A glutamate, carrying its negative charge close to an aspartate, marks one edge of the site on bacterial phosphoglycolate phosphatase that is addressed here by an 81-residue minibinder. The structures and binding effects described below all come from computation, and none has been measured.

Target sequence: MKRLVLFDIDGTLLNGGKLWRECFEAGFRGVFPSCPFPRVAFSGKTDRQICAEVLAKTGSSGHSIIEDVIDQMIAGYIGQLKAAVAAGRAASEVELLPGVHELLNALIGRTEVTIGLLTGNVRDGARLKLASVRIDHYFAPSFHIGAFGDDHSDRYRLPEIAVARARAELDLHFQGKEVVIIGDTVHDVNCGKSLGVRAIAVGTGRPEYRDEILRAGPDSFFETLVKTNEVLTAILE

Starting binder sequence: SEEEKEKIRKELEEEYENIKLHIAYNTRQIFGLAEHLISTIENSGDEEKIERLKKKIKEKIQFIKGLKEELKEIKRKLEKL

Backbone model:
């Protein structure tokens, strides 16, 4: 039967090491040159949520201009990502995770499968990150299937947006277990539960989150995506 | 060396087959968009939706044309091995 297969990016398809945080901090300093970057956890958050938390911790959360400041911080971040890619840092610091090419190829070769992204990254950031490991073409040209951090700041609202977008863009109606979310955090397991989606968790993110992820009750768990046929079975059956 | 040439040949052949998968995948999506466009014209005539669907079809056609140019480039490289 038909499937909408939605991938998280960071910790699922690729690992940027310290590069993404460094780019985020550099973009912040471009907006606030004299302000130290506060300690903020990035995992499981949208780019806009991270920006809002940074502003709250720096005392810069004025309601009348906060959206403009967040837009500037994100634009700075995207500028830093572009610069890092142009300088060749992505080639040495970003890793495509094992089994991803094989899985994506197997999926696009099936007529019943539509792939997309479910990510807290803004669309431009998602495109740059995927391009850095040469998998952006699986989701090109416009990255129009899935949901992104610029669609909503609350990650838990992204699955319904992705389903609605598939209907609006392709006239394809996905529901329940026809929707498959693949990710490396507890939020990837939980975000689609209200829609009854299939959750496939991977162990390629932070190892200290493994017990939390398993406790959340994914439909399947894989240490990595290298066992292509087993992952396909979990997606399709 | 001959071993290096054979490795390059296999890598190019794999890339060629991969690009063909992408062309097929995107062609299926164009077909779906076109059916959706025709249905929209015939049932609602929603001009905003019609223009959006036309734009997406054009974008995918241009993307496929780019992929076809990549296939030609790979073929040239294989002929020079």
């Amino acid at each position: 039967m038909k499937r909408l297969v939605l991938f998280d990016i960071d910790g699922t398809l690729l690992n940027g090491g310290k590069l993404w945080r460094e780019c985020f901090e550099a973009g912040f300093r471009g907006v606030f040159p004299s302000c130290p970057f506060p300690r903020v956890a990035f995992s499981g958050k949208t780019d806009r949520q991270i920006c809002a938390e940074v502003l709250a911790k720096t005392g810069s959360s004025g309601h009348s201009i906060i959206e403009d400041v967040i837009d500037q911080m994100i634009a700075g971040y995207i500028g830093q990502l572009k610069a890092a890619v142009a300088a060749g840092r992505a080639a040495s610091e970003v890793e495509l995770l094992p089994g991803v090419h094989e899985l994506l190829n197997a999926l696009i070769g099936r007529t019943e499968v539509t792939i997309g992204l479910l990510t807290g990254n803004v669309r431009d950031g998602a495109r740059l990150k995927l391009a850095s490991v040469r998998i952006d073409h699986y989701f090109a040209p416009s990255f129009h299937i899935g949901a992104f951090g610029d669609d909503h700041s609350d990650r838990y609202r992204l699955p319904e947006i992705a389903v609605a977008r598939a209907r609006a863009e392709l006239d394809l109606h996905f529901q329940g277990k026809e929707v498959v979310i693949i990710g490396d955090t507890v939020h990837d397991v939980n975000c689609g539960k209200s829609l009854g989606v299939r959750a496939i968790a991977v162990g390629t993110g932070r190892p200290e989150y493994r017990d939390e992820i398993l406790r959340a009750g994914p439909d399947s768990f894989f240490e990595t995506l290298v066992k292509t046929n087993e992952v396909l079975t979990a997606i399709l059956e | 060396s001959e071993e290096e040439k054979e490795k390059i040949r296999k890598e190019l052949e794999e890339e060629y087959e991969n690009i063909k998968l992408h062309i097929a995948y995107n062609t299926r999506q164009i077909f779906g968009l076109a059916e959706h466009l025709i249905s929209t014209i015939e049932n609602s005539g929603d001009e905003e939706k019609i223009e959006r669907l036309k734009k997406k079809i054009k974008e995918k056609i241009q993307f496929i044309k780019g992929l076809k140019e990549e296939l030609k480039e790979i073929k040239r490289k294989l002929e020079k091995l």

The glutamate is the target's E169, which lies in a helical segment with A168 and L170, just before D171. The site also includes helical residues N105, I108, H137 and Y138, a strand containing I115, and loops bearing R110, T111, A140, P141, S142 and H144. Residues numbered above 100 always belong to the target, and the rest to the binder.

In the starting model, the binder's first helix places N18, L21, H22, Y25 and R28 around the target's N105 and I108, with L33 and H36 reaching L170 and D171. The second helix sets K56 against E169, and K60 and F63 against P141. Each variant is compared with the parent, meaning the best design up to that point.

R28T/R52H is predicted to be strongly deleterious. In the parent, R28 on the first helix hydrogen bonds to the backbone of the target's I108 and R110 and rests against T111, while R52 on the second helix has no lasting contact. The variant cannot be placed on the target with confidence, so its contacts are unknown. Threonine is probably too short to reach the backbone as arginine does, but the two replacements are not separated here. Neither is kept.

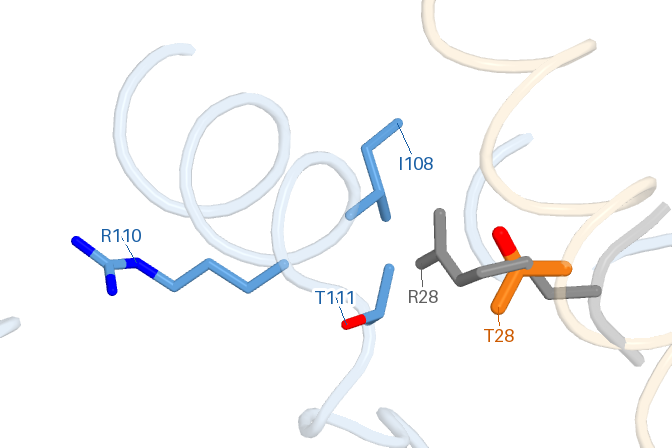
R28T beside the target's I108, R110 and T111, with the old side chain in gray, the new one in orange and target residues in blue. Only one of the repeated predictions is pictured each time, with dashes for its possible hydrogen bonds; the description keeps to bonds found in a majority of the models.

With L33F/L53P, computed binding goes down, and the parent is retained. The phenylalanine on the first helix keeps the leucine's contact with the target's L170 and extends to E169, whereas the proline on the second helix gives up a faint contact with E169. The binder's H36 leaves D171 and hydrogen bonds to the backbone of A168, and K60 bonds to the backbone of A140. Proline lacks the amide hydrogen that a helix needs, so distortion of the second helix is a plausible cause, though the phenylalanine may share the blame.

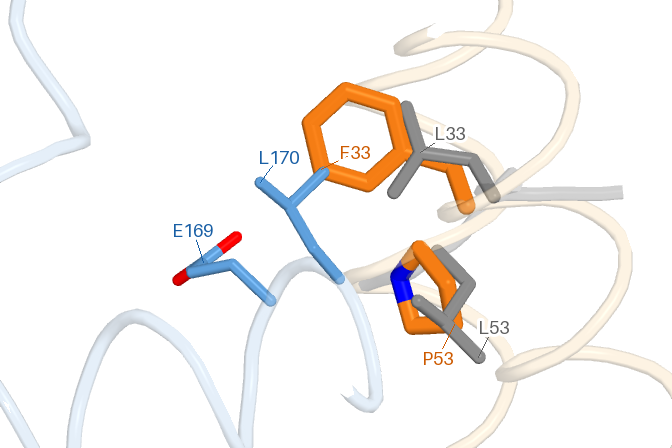
L33F/L53P with the target's E169 and L170.

E35R is predicted to strengthen binding and becomes the new parent. The original glutamate, on the first helix, has no consistent partner, and the arginine only grazes the target's D171. Elsewhere, H36 gains a hydrogen bond to the backbone of A168 and K60 settles against H144. With so little direct contact, the benefit may be electrostatic, since a positive charge replaces a negative one near the acidic edge of the site.

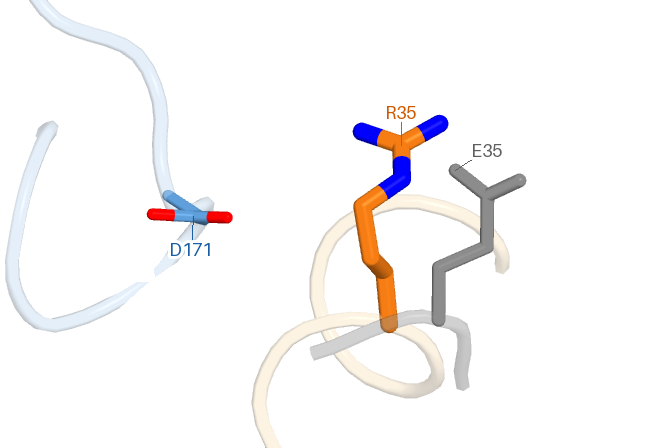
E35R near the target's D171.

For R28H, computed binding falls sharply, so arginine stays. Histidine still lies against the target's T111 and hydrogen bonds to its backbone, but the bonds to the backbone of I108 and R110 disappear. The binder's Y25 also loses its packing against I115. Arginine's long reach and flat, positively charged tip seem to suit this stretch of backbone in a way that a short ring cannot.

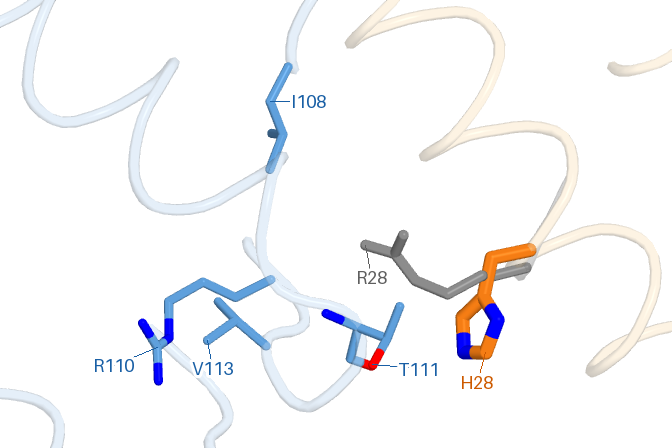
R28H among the target's I108, R110, T111 and V113.

E59M, on the second helix, is predicted to be deleterious and is dropped. Glutamate brushes the target's P141 and S142, and methionine lies more fully against both. Meanwhile, a salt bridge that the binder's R52 makes with E169 in this parent is lost. The contacts do not clearly explain the result, but a closer fit to this loop is evidently not enough.

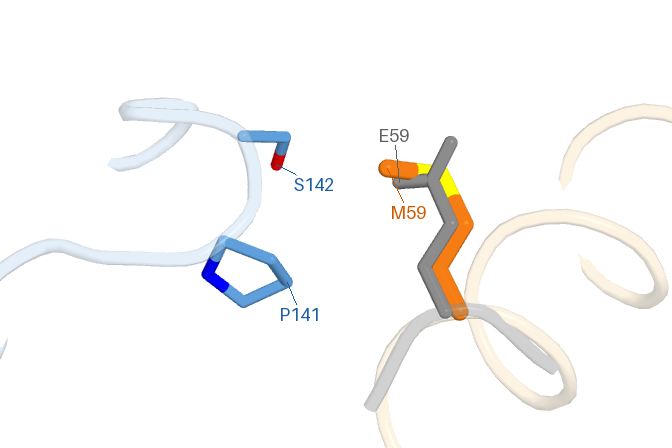
E59M beside the target's P141 and S142.

L33I/K56L is predicted to be beneficial, and both replacements are carried forward. Isoleucine at position 33 preserves the contact with the target's L170. On the second helix, K56 had lain along E169 and formed a salt bridge with it, whereas leucine turns to H144, and the binder's L53 now rests against E169. Nonpolar packing may be worth more here than an ion pair that competes with water, although the gain cannot be assigned to either replacement alone.

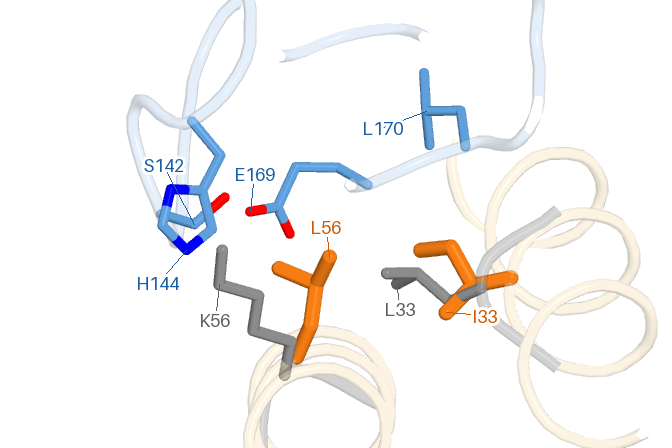
L33I/K56L with the target's S142, H144, E169 and L170.

N18A leaves computed binding essentially unchanged and is not adopted. This first-helix asparagine hydrogen bonds to the target's N105 in the starting model, but in the current parent it makes only a marginal contact, as does alanine. The amide therefore appears to contribute little.

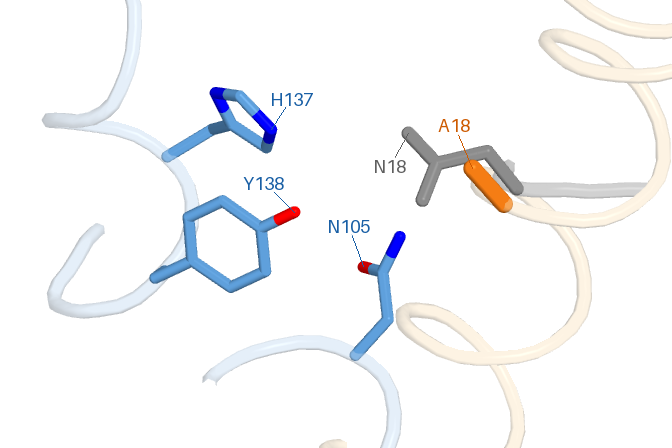
N18A with the target's N105, H137 and Y138.

Y25F is predicted to weaken binding greatly, and the tyrosine is retained. From the first helix, Y25 lies against the target's I108 and I115 and hydrogen bonds to the backbone of I115. Phenylalanine keeps the I108 contact but loses both interactions with I115. Because the side chains differ only by a hydroxyl, that group probably anchors the ring to the strand, satisfying a backbone group in otherwise nonpolar surroundings.

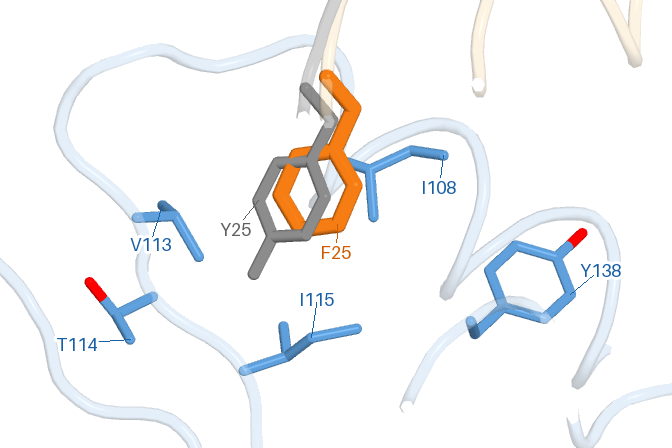
Y25F among the target's I108, V113, T114, I115 and Y138.

Computed binding drops steeply with L56F/F63M, which is set aside. Phenylalanine at position 56 keeps the contact with the target's H144 and adds S142 and L170. Further along the second helix, F63 had covered H137, A140 and P141, but methionine reaches only A140. The binder's L53 also leaves E169, while K49 gains a hydrogen bond to the backbone of A168. The loss of a broad aromatic face at 63, a shift forced by extra bulk at 56, or both could be responsible.

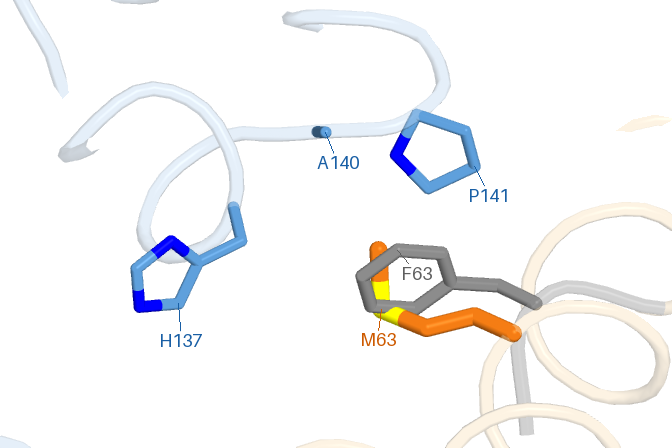
F63M with the target's H137, A140 and P141.

R28K/F63M is predicted to be highly deleterious, and the parent stands. Lysine preserves the positive charge and the packing against the target's T111, but its hydrogen bond goes to the backbone of T111 instead of I108, much as with histidine. Methionine again touches A140 without H137 or P141. Each replacement gives up a parental interaction, and their shares of the loss are unresolved.

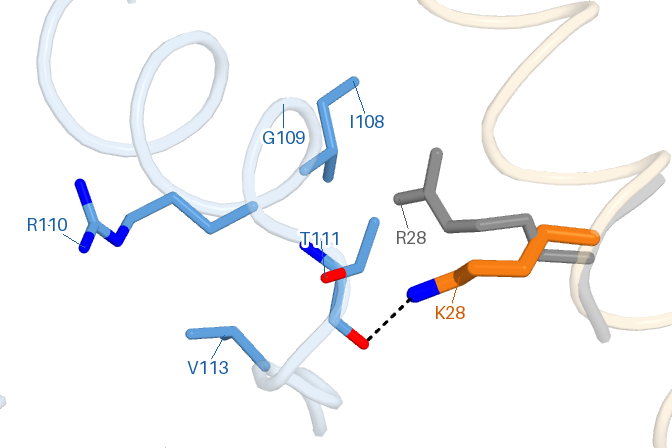
R28K with the target's I108, G109, R110, T111 and V113.

F63D causes a large fall in computed binding and is discarded. Aspartate loses the target's H137 and only skims A140 and P141. This single replacement shows that position 63 matters in its own right. A small, charged side chain is probably unable to cover the largely nonpolar patch that the phenyl ring fills, and methionine's reduced coverage in the paired variants fits the same reading.

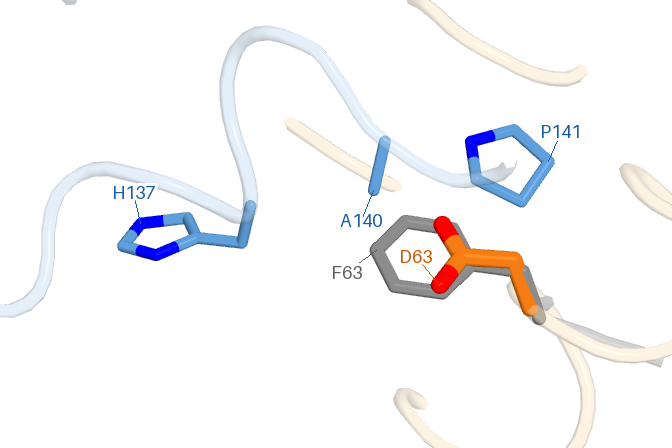
F63D facing the target's H137, A140 and P141.

K49E is predicted to weaken binding, so lysine remains at this second-helix position. Both side chains make only glancing contact with the target's A168. The binder's R52 gains a hydrogen bond to the backbone of A168, but L53 loses its packing against E169. That loss may contribute, as may the reversal of charge near the acidic E169 and D171.

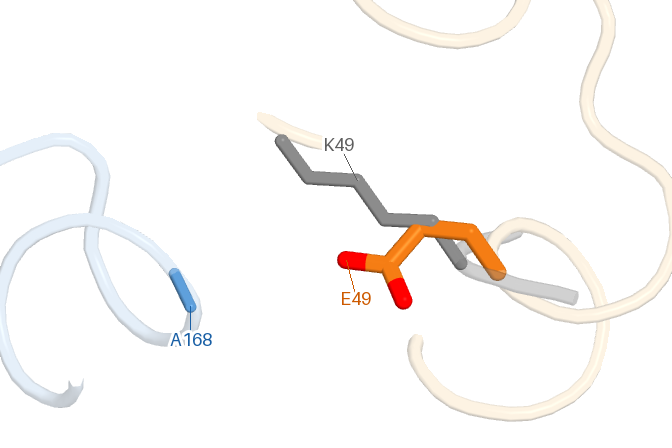
K49E near the target's A168.

R52A is predicted to be neutral, and the parent is left as it is. Arginine forms a salt bridge with the target's E169, while alanine has no persistent contact at all. The ion pair seems to bring little net benefit, perhaps because pairing these flexible, well-hydrated side chains costs about as much as it returns.

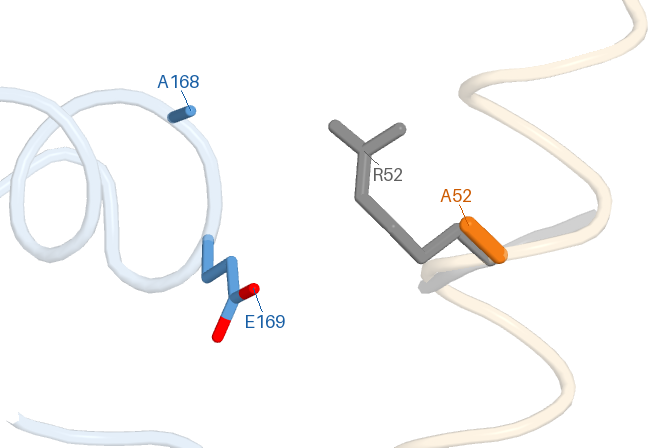
R52A with the target's A168 and E169.

With L56E, computed binding goes down markedly, and leucine is kept. The packing against the target's H144 is lost, and the new carboxylate lies close to that of E169. Repulsion and lost nonpolar contact probably act together. Of the side chains tried at position 56, leucine appears to fit best, although lysine and phenylalanine are compared with it only in paired variants.

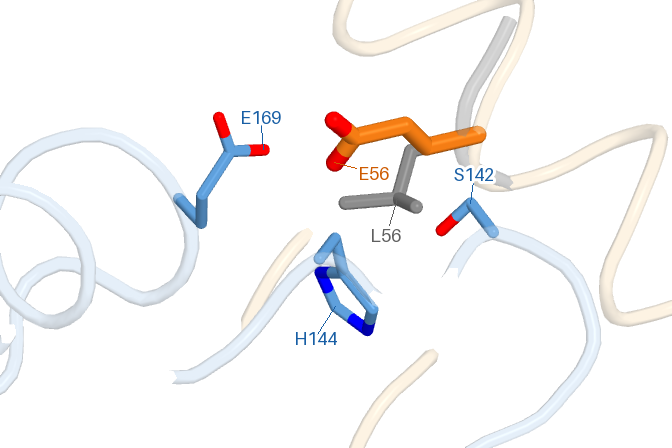
L56E with the target's S142, H144 and E169.

H36A/R52Y is predicted to strengthen binding, and the pair enters the parent. H36 had hydrogen bonded to the backbone of the target's A168 and lain against L170 and D171, whereas the small alanine touches E169. Tyrosine at position 52 exchanges the salt bridge for a hydrogen bond and packing with E169. The binder's R35 now engages fully, lying against D171, forming a salt bridge with it and hydrogen bonding to the backbone of L170. Removing the histidine may make room for R35, and the tyrosine may hold E169 more snugly, but neither replacement is tested alone.

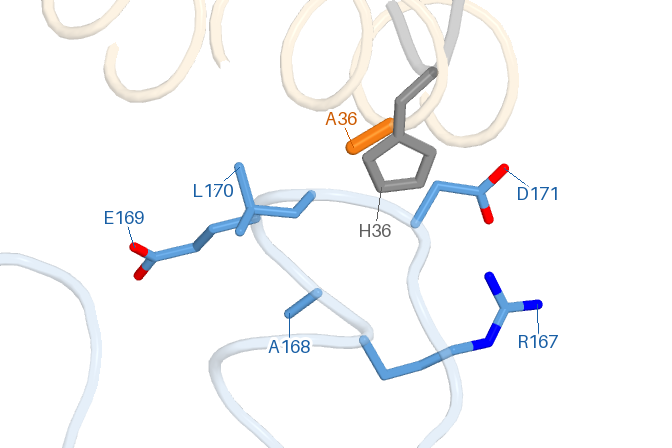
H36A with the target's A168, E169, L170 and D171.

Computed binding holds about level with E4L/S39K, which is not carried forward. Position 4, early in the first helix, has no regular contact with the target as either residue. At position 39, serine also has none, while lysine lies against the target's D171 and forms a salt bridge with it. Since R35 already pairs with this aspartate, another positive partner may have little to add.

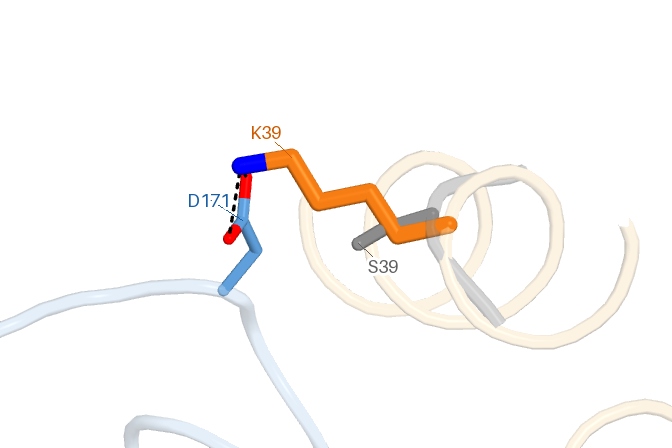
S39K beside the target's D171.

K77E is predicted to be neutral and is not kept. The position is near the far end of the second helix, and neither lysine nor glutamate holds any contact with the target. A charge reversal seems to be tolerated when it is this far from the interface.

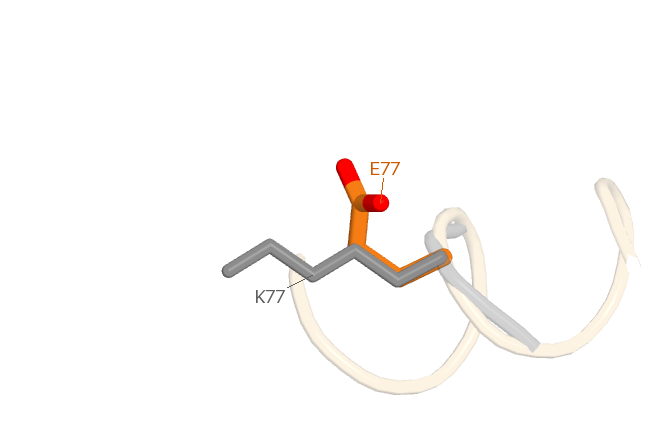
K77E, with no target residue close enough to be drawn.

The best design overall is L33I/E35R/H36A/R52Y/K56L. It is predicted to bind far more strongly than the starting binder, and its interface is modelled with confidence.

Final binder sequence: SEEEKEKIRKELEEEYENIKLHIAYNTRQIFGIARALISTIENSGDEEKIEYLKKLIKEKIQFIKGLKEELKEIKRKLEKL

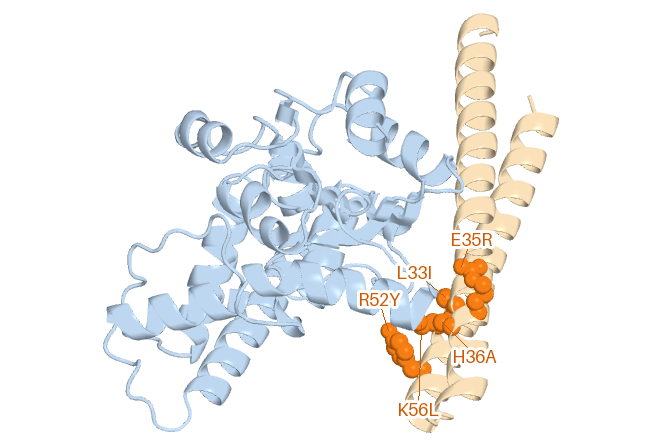
The final complex, with the target in pale blue, the binder in pale orange and the side chains that differ from the start as orange spheres.

The predictions favor a binder that keeps three original anchors: a tyrosine at 25 whose hydroxyl reaches the backbone of the target's I115, an arginine at 28 that bonds to the backbone around I108 and R110, and a phenylalanine at 63 that covers H137, A140 and P141. The binder's L21 and H22 also lie against I108, but their importance is untested. Toward the target's H144 and its acidic edge, the models favor arginine at 35, isoleucine at 33 together with leucine at 56, and alanine at 36 together with tyrosine at 52.

The predictions argue against acidic side chains at 49, 56 and 63, methionine at 59, shorter side chains at 28 and loss of the hydroxyl at 25. Proline within the second helix and added bulk at 33 or 56 are suspect, though seen only in pairs. The amide at 18 and the charge at 77 appear to matter little, and a salt bridge to E169 or an extra one to D171 is not in itself expected to improve binding.